The starting design is a 76-residue minibinder built from two helices, and it has no reliably predicted way of sitting on its target, the anti-adapter protein IraP from Enterobacterales. Every structure and outcome here is a model's prediction, not an experimental result.

Target sequence: MLKPSVEASTEEKQLYGIKKAVIGLIEFVTTSLEQLGVDKLNEIVDPSLDELEVIIIELDKEASNYDDLNLRQALLLSRILISDIRQKNPEICAEGSRMLRRAQIL

Starting design: MSRAERRRRFERRIIRFQYRLQLRGRRFVRRAKSSENGDDLEGLARLFRRIVTDAVEDGIEIIEEIEEEEEEEEEQ

Structure prediction before any mutation:
Amino acid sequence: MLKPSVEASTEEKQLYGIKKAVIGLIEFVTTSLEQLGVDKLNEIVDPSLDELEVIIIELDKEASNYDDLNLRQALLLSRILISDIRQKNPEICAEGSRMLRRAQIL
Amino acid sequence: MSRAERRRRFERRIIRFQYRLQLRGRRFVRRAKSSENGDDLEGLARLFRRIVTDAVEDGIEIIEEIEEEEEEEEEQ
């Protein structure tokens, strides 16, 4: 049951919405990292990294209502990736990006 | 509004949300790749922040709208 069926409850649909938002954000960040490199991405987003982290924490609070371990792990990895981008750590950023793209959020 | 209508609206909003995020992300990356100076850097930073902020607000708003419609109460 990777996506909601006709029988899906409201809570299952809400969780699916959160997962879609997180997947979209992960794709945006990882694609930006891959296409621009850590140095250029950091230069652009450094003023906003604290704000991005706050946003991910807010999503994690919403996700905690649903007891979905894969989603919680993806959000944790996203916070770690933000820290790695802040530190301009290209080897670790590439690994984090790969792990996030392979996350089984759905 | 009926449950069936609320369900279809939810599905449309999720699809549209994902679509918009993908398109805006592609635009951001294209601009960033072609950037050559500091003027565009501030614009890129604002665009990145707006894309992320809008995506999260949209996602939370969709969830809150569903909860409000199901409860159908005045307390919100």
């Amino acid at each position: 049951m990777l996506k909601p069926s006709v029988e899906a409850s409201t809570e299952e649909k809400q969780l699916y919405g959160i997962k879609k938002a997180v997947i979209g954000l992960i794709e945006f960040v990882t694609t930006s990292l891959e296409q621009l490199g850590v140095d250029k991405l950091n230069e652009i987003v450094d003023p906003s990294l604290d704000e991005l982290e706050v946003i991910i924490i807010e999503l994690d609070k919403e996700a905690s209502n649903y007891d979905d371990l894969n989603l919680r792990q993806a959000l944790l990895l996203s916070r770690i990736l933000i820290s790695d981008i802040r530190q301009k750590n290209p080897e670790i950023c590439a690994e984090g990006s790969r792990m996030l793209r392979r996350a089984q959020i759905l | 509004m009926s449950r069936a209508e609320r369900r279809r609206r939810f599905e449309r909003r999720i699809i549209r949300f994902q679509y918009r995020l993908q398109l805006r992300g592609r635009r951001f990356v294209r601009r960033a790749k072609s950037s050559e100076n500091g003027d565009d850097l501030e614009g890129l930073a604002r665009l990145f922040r707006r894309i992320v902020t809008d995506a999260v607000e949209d996602g939370i708003e969709i969830i809150e709208e569903i909860e409000e419609e199901e409860e159908e109460e005045e307390e919100q």

Each step edits the working design, meaning the best so far, and is judged against it.

Is binding tighter or looser after G25->Y and F28->Q, at first-helix positions with no settled contacts? Looser, by prediction. The variant still finds no dependable placement, so contacts cannot explain the drop, and neither edit is kept.

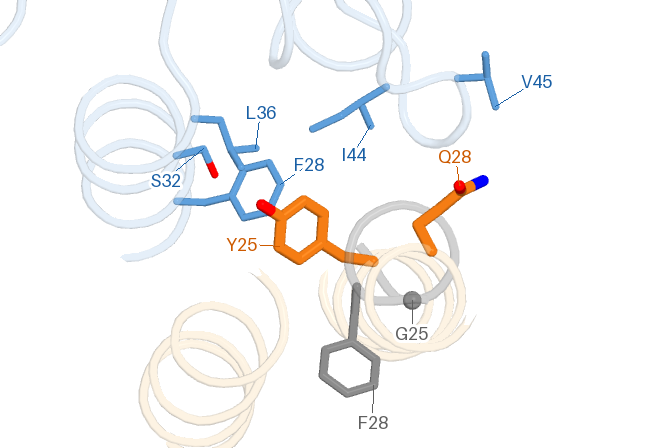
G25->Y and F28->Q, superimposed near target F28, S32, L36 and I44, with old side chains gray, new ones orange and target residues blue. Here and below, any dashes link polar atoms that lie close in one sampled model; the text follows the consensus of the predictions, so the two can differ.

Does I66->L, at a second-helix position with no settled partner, affect how the binder binds? It seems to: predicted binding improves. The binder now takes a definite position, with L66 against target K13. Leucine suits a helix better than isoleucine and may fit well along the lysine's hydrocarbon stem. The edit joins the working design.

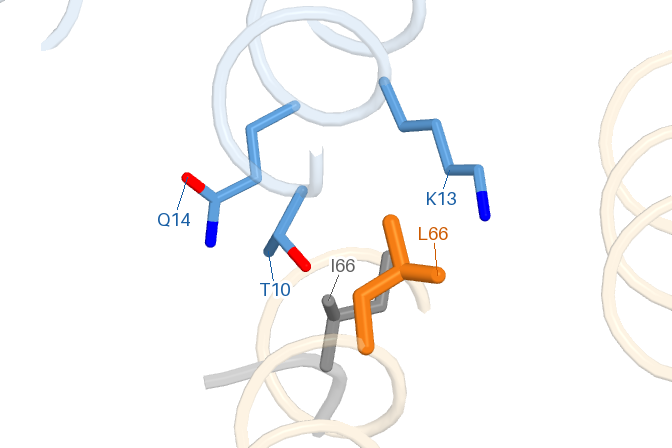
I66->L beside target T10, K13 and Q14.

Binder A45, in the second helix, only grazes target I44 and S48. Does A45->G damage the interface? No, predicted binding holds. Glycine grazes the same residues, suggesting that the methyl group adds little. With nothing gained, A45 stays.

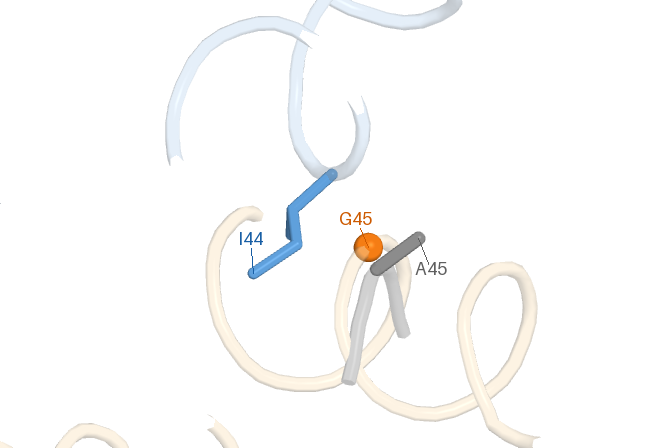
A45->G beside target I44.

Binder R3, early in the first helix, brushes target V6, E7 and A8. What does R3->K do to recognition of the target? It looks essentially the same in the model. Lysine makes no lasting contact, and binder E70 loses its hydrogen bond to target T10, so these outlying contacts appear dispensable. R3 stays.

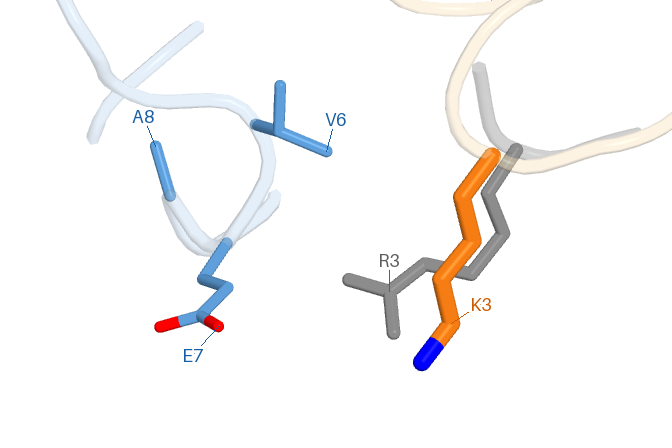
R3->K near target V6, E7 and A8.

Binder A32, late in the first helix, rests on target L36 and makes a backbone hydrogen bond to target K40. Is A32->L enhancing, neutral or detrimental for predicted affinity? Strongly detrimental. The binder loses its defined placement, probably because leucine is too bulky where the chains approach so closely. A32 stays.

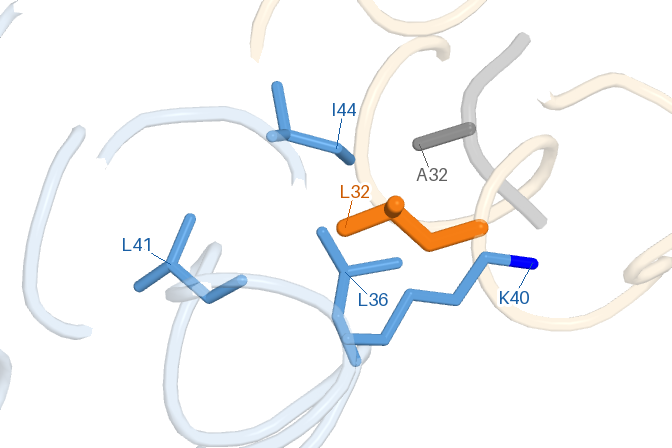
A32->L, superimposed near target L36, K40, L41 and I44.

Binder I63, in the second helix, lies against target Q14 and I18. Does I63->N tend to improve or spoil binding? It improves predicted binding greatly. Asparagine hydrogen-bonds to the backbone of target Q14, G17 and I18, and touches L15 as well. Its amide likely satisfies backbone groups that a hydrocarbon cannot.

Elsewhere, binder I14, F28 and I62 gain contact with target Y16, L41 and G17 respectively, while binder R7, F10 and Q18 ease away from target V6, K13 and K20. N63 is carried forward.

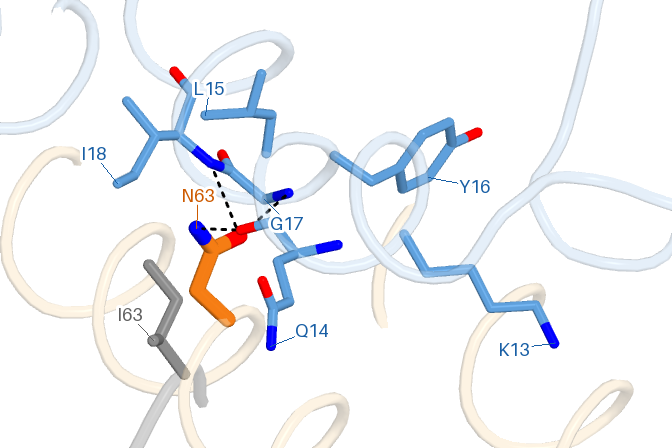
I63->N beside target K13 through I18.

Binder F17, in the first helix, leans on target K20 and A21. Is binding tighter or looser after F17->W? Much looser, the model predicts. Tryptophan keeps those partners, but binder F28, F48 and I62 lose target L41, V29 and G17 respectively, although binder V52 gains target F28. The larger ring may wedge the binder out of its seat, and the edit is dropped.

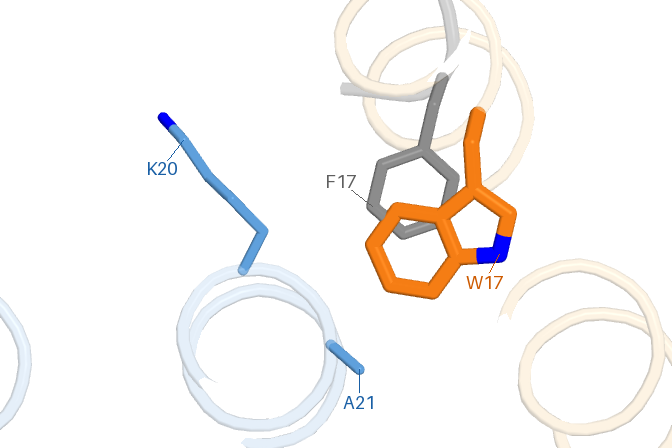
F17->W beside target K20 and A21.

In the second helix, binder L41 contacts target E43 and I44, while binder R49 lies against target S48 and hydrogen-bonds to it. Do L41->H and R49->F affect binding? They seem to: predicted binding weakens sharply. Histidine retains only target I44, and phenylalanine meets target E51 and I55 instead of S48. Binder N63 also loses its hold on target L15 and G17. Lost hydrogen bonds may contribute, but the edits cannot be judged separately, and neither is kept.

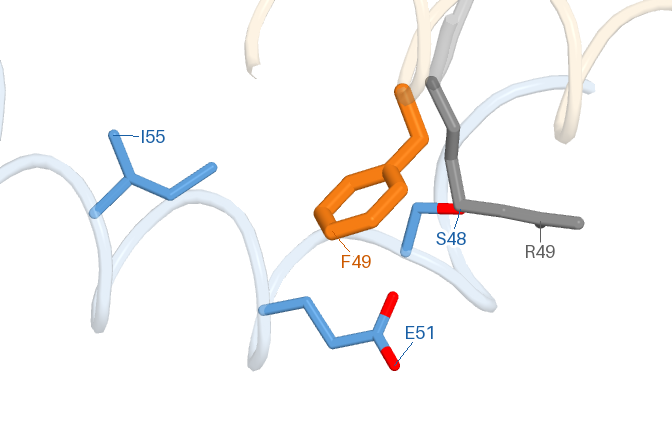
R49->F beside target S48, E51 and I55.

Binder F48, in the second helix, nestles among target F28, V29, V45 and L52, next to R49 and its bond to target S48. Do F48->K and R49->D damage the interface? Yes, predicted binding suffers badly, and no clear placement survives. Lysine would put a charge in a greasy pocket, while aspartate is short and could be repelled by nearby target E51. Either might be responsible, and both are dropped.

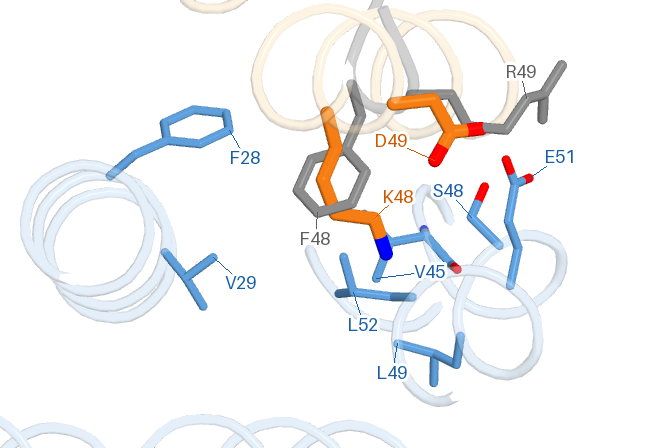
F48->K and R49->D, superimposed near target F28, V29, V45, S48, E51 and L52.

Binder V52, midway along the second helix, meets target L25 and L52. What does V52->A do to recognition? It suffers heavily in the prediction, and the binder no longer settles in one place. Alanine probably leaves a gap against the leucines that nothing else in this variant makes up for. V52 stays.

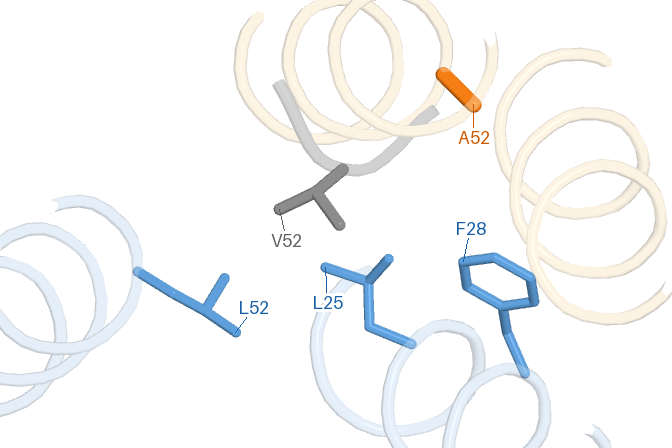
V52->A, superimposed near target L25, F28 and L52.

Binder G25, in the first helix, just skims target F28. Is G25->M enhancing, neutral or detrimental? Very detrimental to predicted affinity, with the placement becoming uncertain. Glycine may be valuable for the room it leaves the target's ring. That would also fit the earlier result with tyrosine, though a second edit came with it. G25 stays.

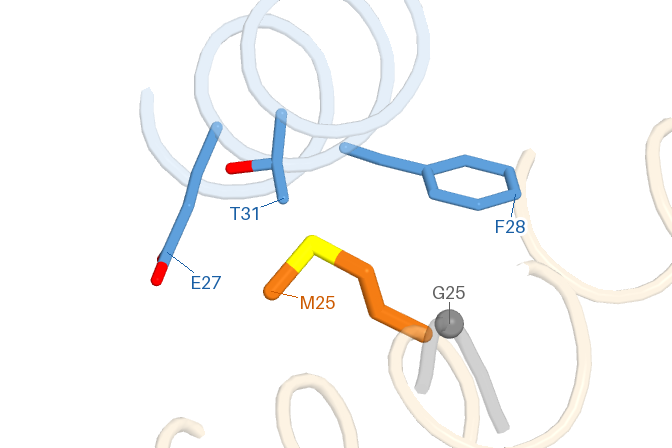
G25->M near target E27, F28 and T31.

Binder Q18, in the first helix, hardly reaches target K20, and binder I60, in the second, has no consistent partner. Do Q18->E and I60->R improve or spoil binding? They improve it in the model. E18 forms a salt bridge with target K20, while R60 forms one with target E62 and lies along target I18. Binder L66 now meets target Y16, though binder V56 and N63 lose target I55 and I18 respectively. Matching opposite charges is the likely benefit, but neither edit can be credited alone. Both enter the working design.

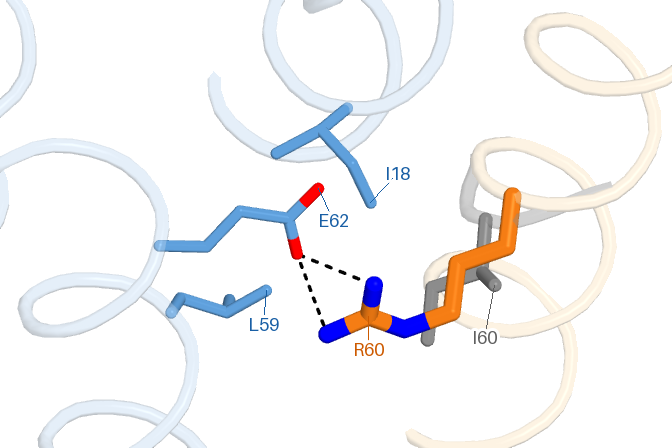
I60->R beside target I18, L59 and E62.

Binder V29, in the first helix, sits against target S32 and Q35. Is binding tighter or looser after V29->A? Far looser, by prediction, with no reliable placement left. Although those partners are polar, valine's branches probably supply a close fit that alanine cannot. V29 stays.

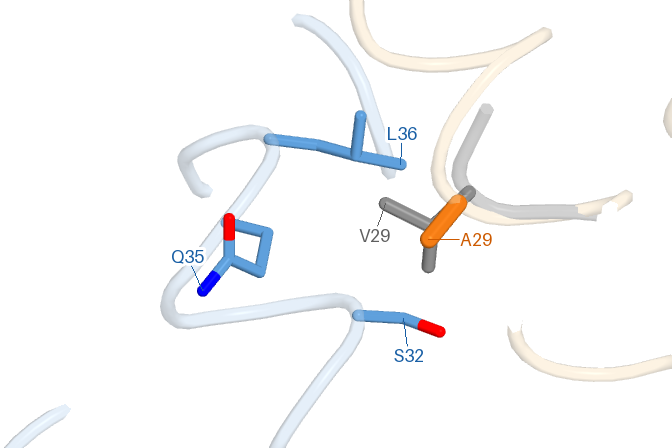
V29->A, superimposed near target S32, Q35 and L36.

Binder I14, in the first helix, touches target Y16, and binder A55, in the second, touches target L25. Do I14->V and A55->R affect binding? They seem to: predicted binding falls steeply. Valine only brushes target Y16 and K20. Arginine spreads over target G24, L25 and F28 and hydrogen-bonds to the G24 backbone. Despite some new contacts elsewhere, binder F17, L21 and F48 lose target A21, G24 and V29 respectively. Crowding by arginine or a poorer fit by valine could explain this, and neither is kept.

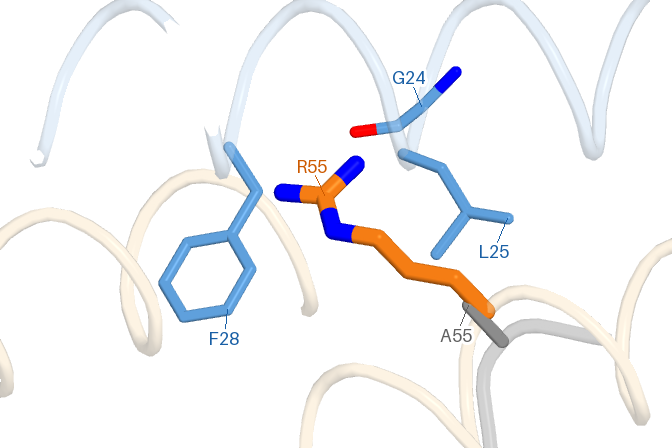
A55->R beside target G24, L25 and F28.

Binder L66 now rests against target Y16. Does L66->K damage the interface? Yes, predicted binding suffers greatly. Lysine finds no steady partner, and binder F17, V29 and F48 slip off target A21, S32 and V29 respectively. A flexible, charged chain is probably a poor substitute against the tyrosine, especially with target K13 nearby. L66 stays.

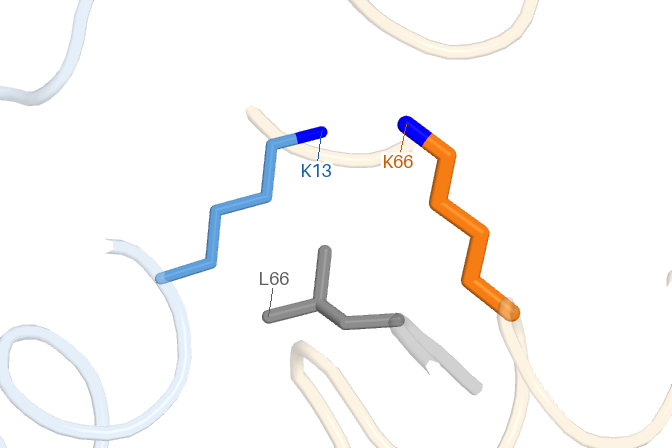
L66->K, superimposed near target K13.

Binder N63 now hydrogen-bonds to the backbone of target Q14, Y16 and G17, and touches target L15. What does N63->L do to recognition? Predicted recognition suffers severely, and the placement is no longer dependable. Leucine is similar in size but cannot make those side-chain bonds, which points to the amide as the useful feature. N63 stays.

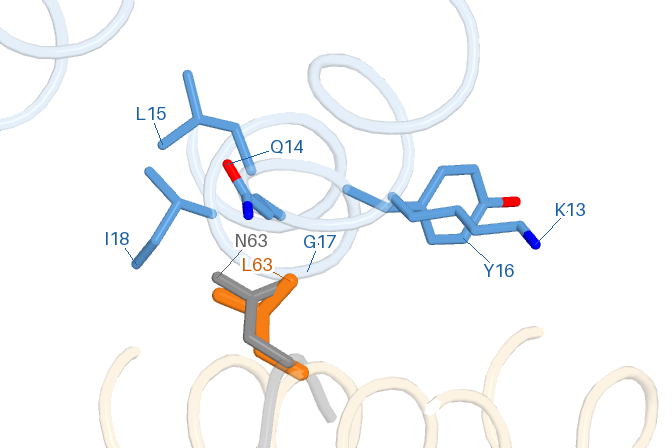
N63->L, superimposed near target K13 through I18.

Is N63->A, at that same backbone-binding position, enhancing, neutral or detrimental? Strongly detrimental, the model says. Alanine touches only target Q14. Binder E67 gains a hydrogen bond to that residue, but binder L66 loses target Y16. Since small and large hydrocarbons alike trail asparagine, hydrogen bonding likely matters more than size. N63 again stays.

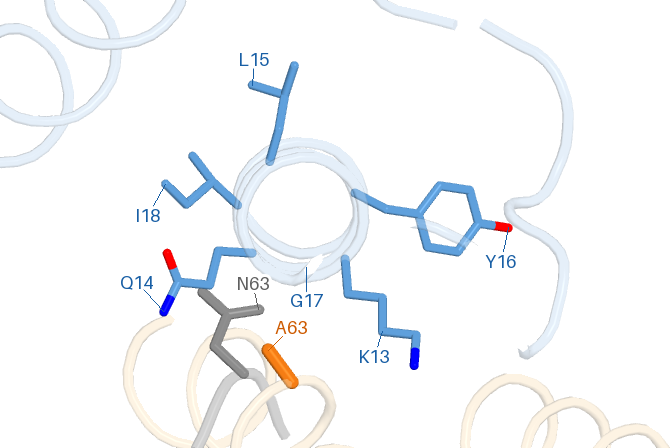
N63->A beside target K13 through I18.

In the second helix, binder V52 contacts target L25 and L52, while binder G59 skims target G17, I18 and A21. Do V52->A and G59->I improve or spoil binding? They seem to do neither in the prediction. Alanine only grazes target L25, L52 and I55, whereas isoleucine settles firmly against the residues glycine skimmed. Other contacts are traded: binder F10 gains target K13, for example, and binder F28 loses target L41. Isoleucine may offset the cost of V52->A, but that edit was tested alone only before E18 and R60 arrived. Neither edit is kept.

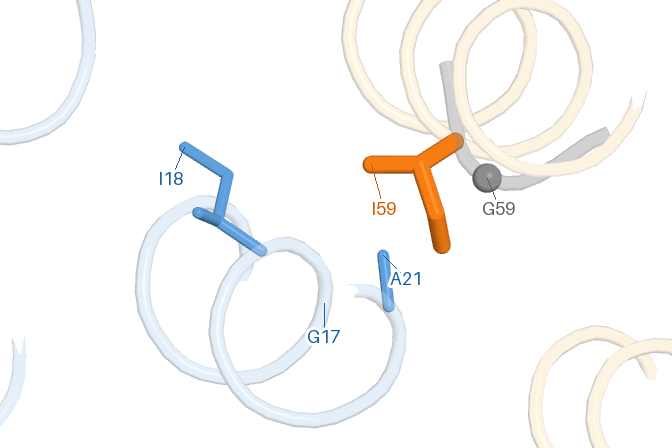
G59->I beside target G17, I18 and A21.

The best design overall carries Q18->E, I60->R, I63->N and I66->L. It is predicted to bind far better than the start, with a confidently modelled interface.

Final design: MSRAERRRRFERRIIRFEYRLQLRGRRFVRRAKSSENGDDLEGLARLFRRIVTDAVEDGREINEELEEEEEEEEEQ

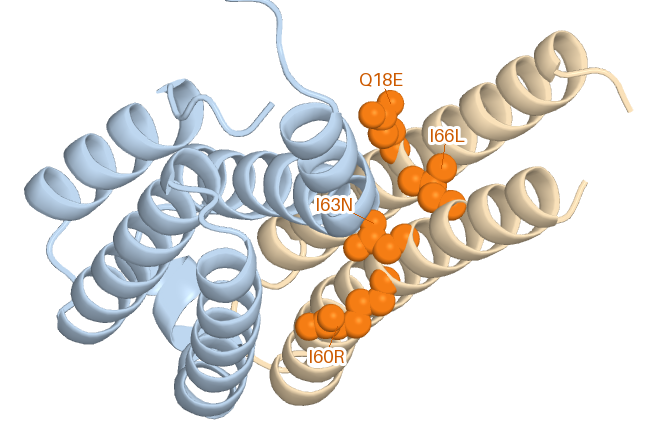
The whole final complex, with the target pale blue, the binder pale orange and side chains that differ from the start as orange spheres.

For this target, the predictions favor two helices that combine close hydrophobic fit with well-placed polar groups. The clearest preference is for asparagine at binder 63, bonding to the target backbone around Q14 to G17, with leucine at binder 66 against target Y16. In the middle, binder F48 and V52 cover the greasy patch of target L25, F28, V29, V45 and L52, while binder F17 and V29 fit against target K20 and A21, and S32 and Q35, respectively. Glutamate at binder 18 and arginine at binder 60 are favored together, facing target K20 and E62.

The predictions argue against extra bulk at binder 17, 25 and 32, hydrocarbons at 63, lysine at 66, and shrinking 29 or 52 on its own. Paired edits also suggest caution in changing binder 14, 41, 48, 49 and 55. Binder 3 and 45 tolerate the modest swaps tried, and binder 59 appears to have room for a larger hydrophobic side chain.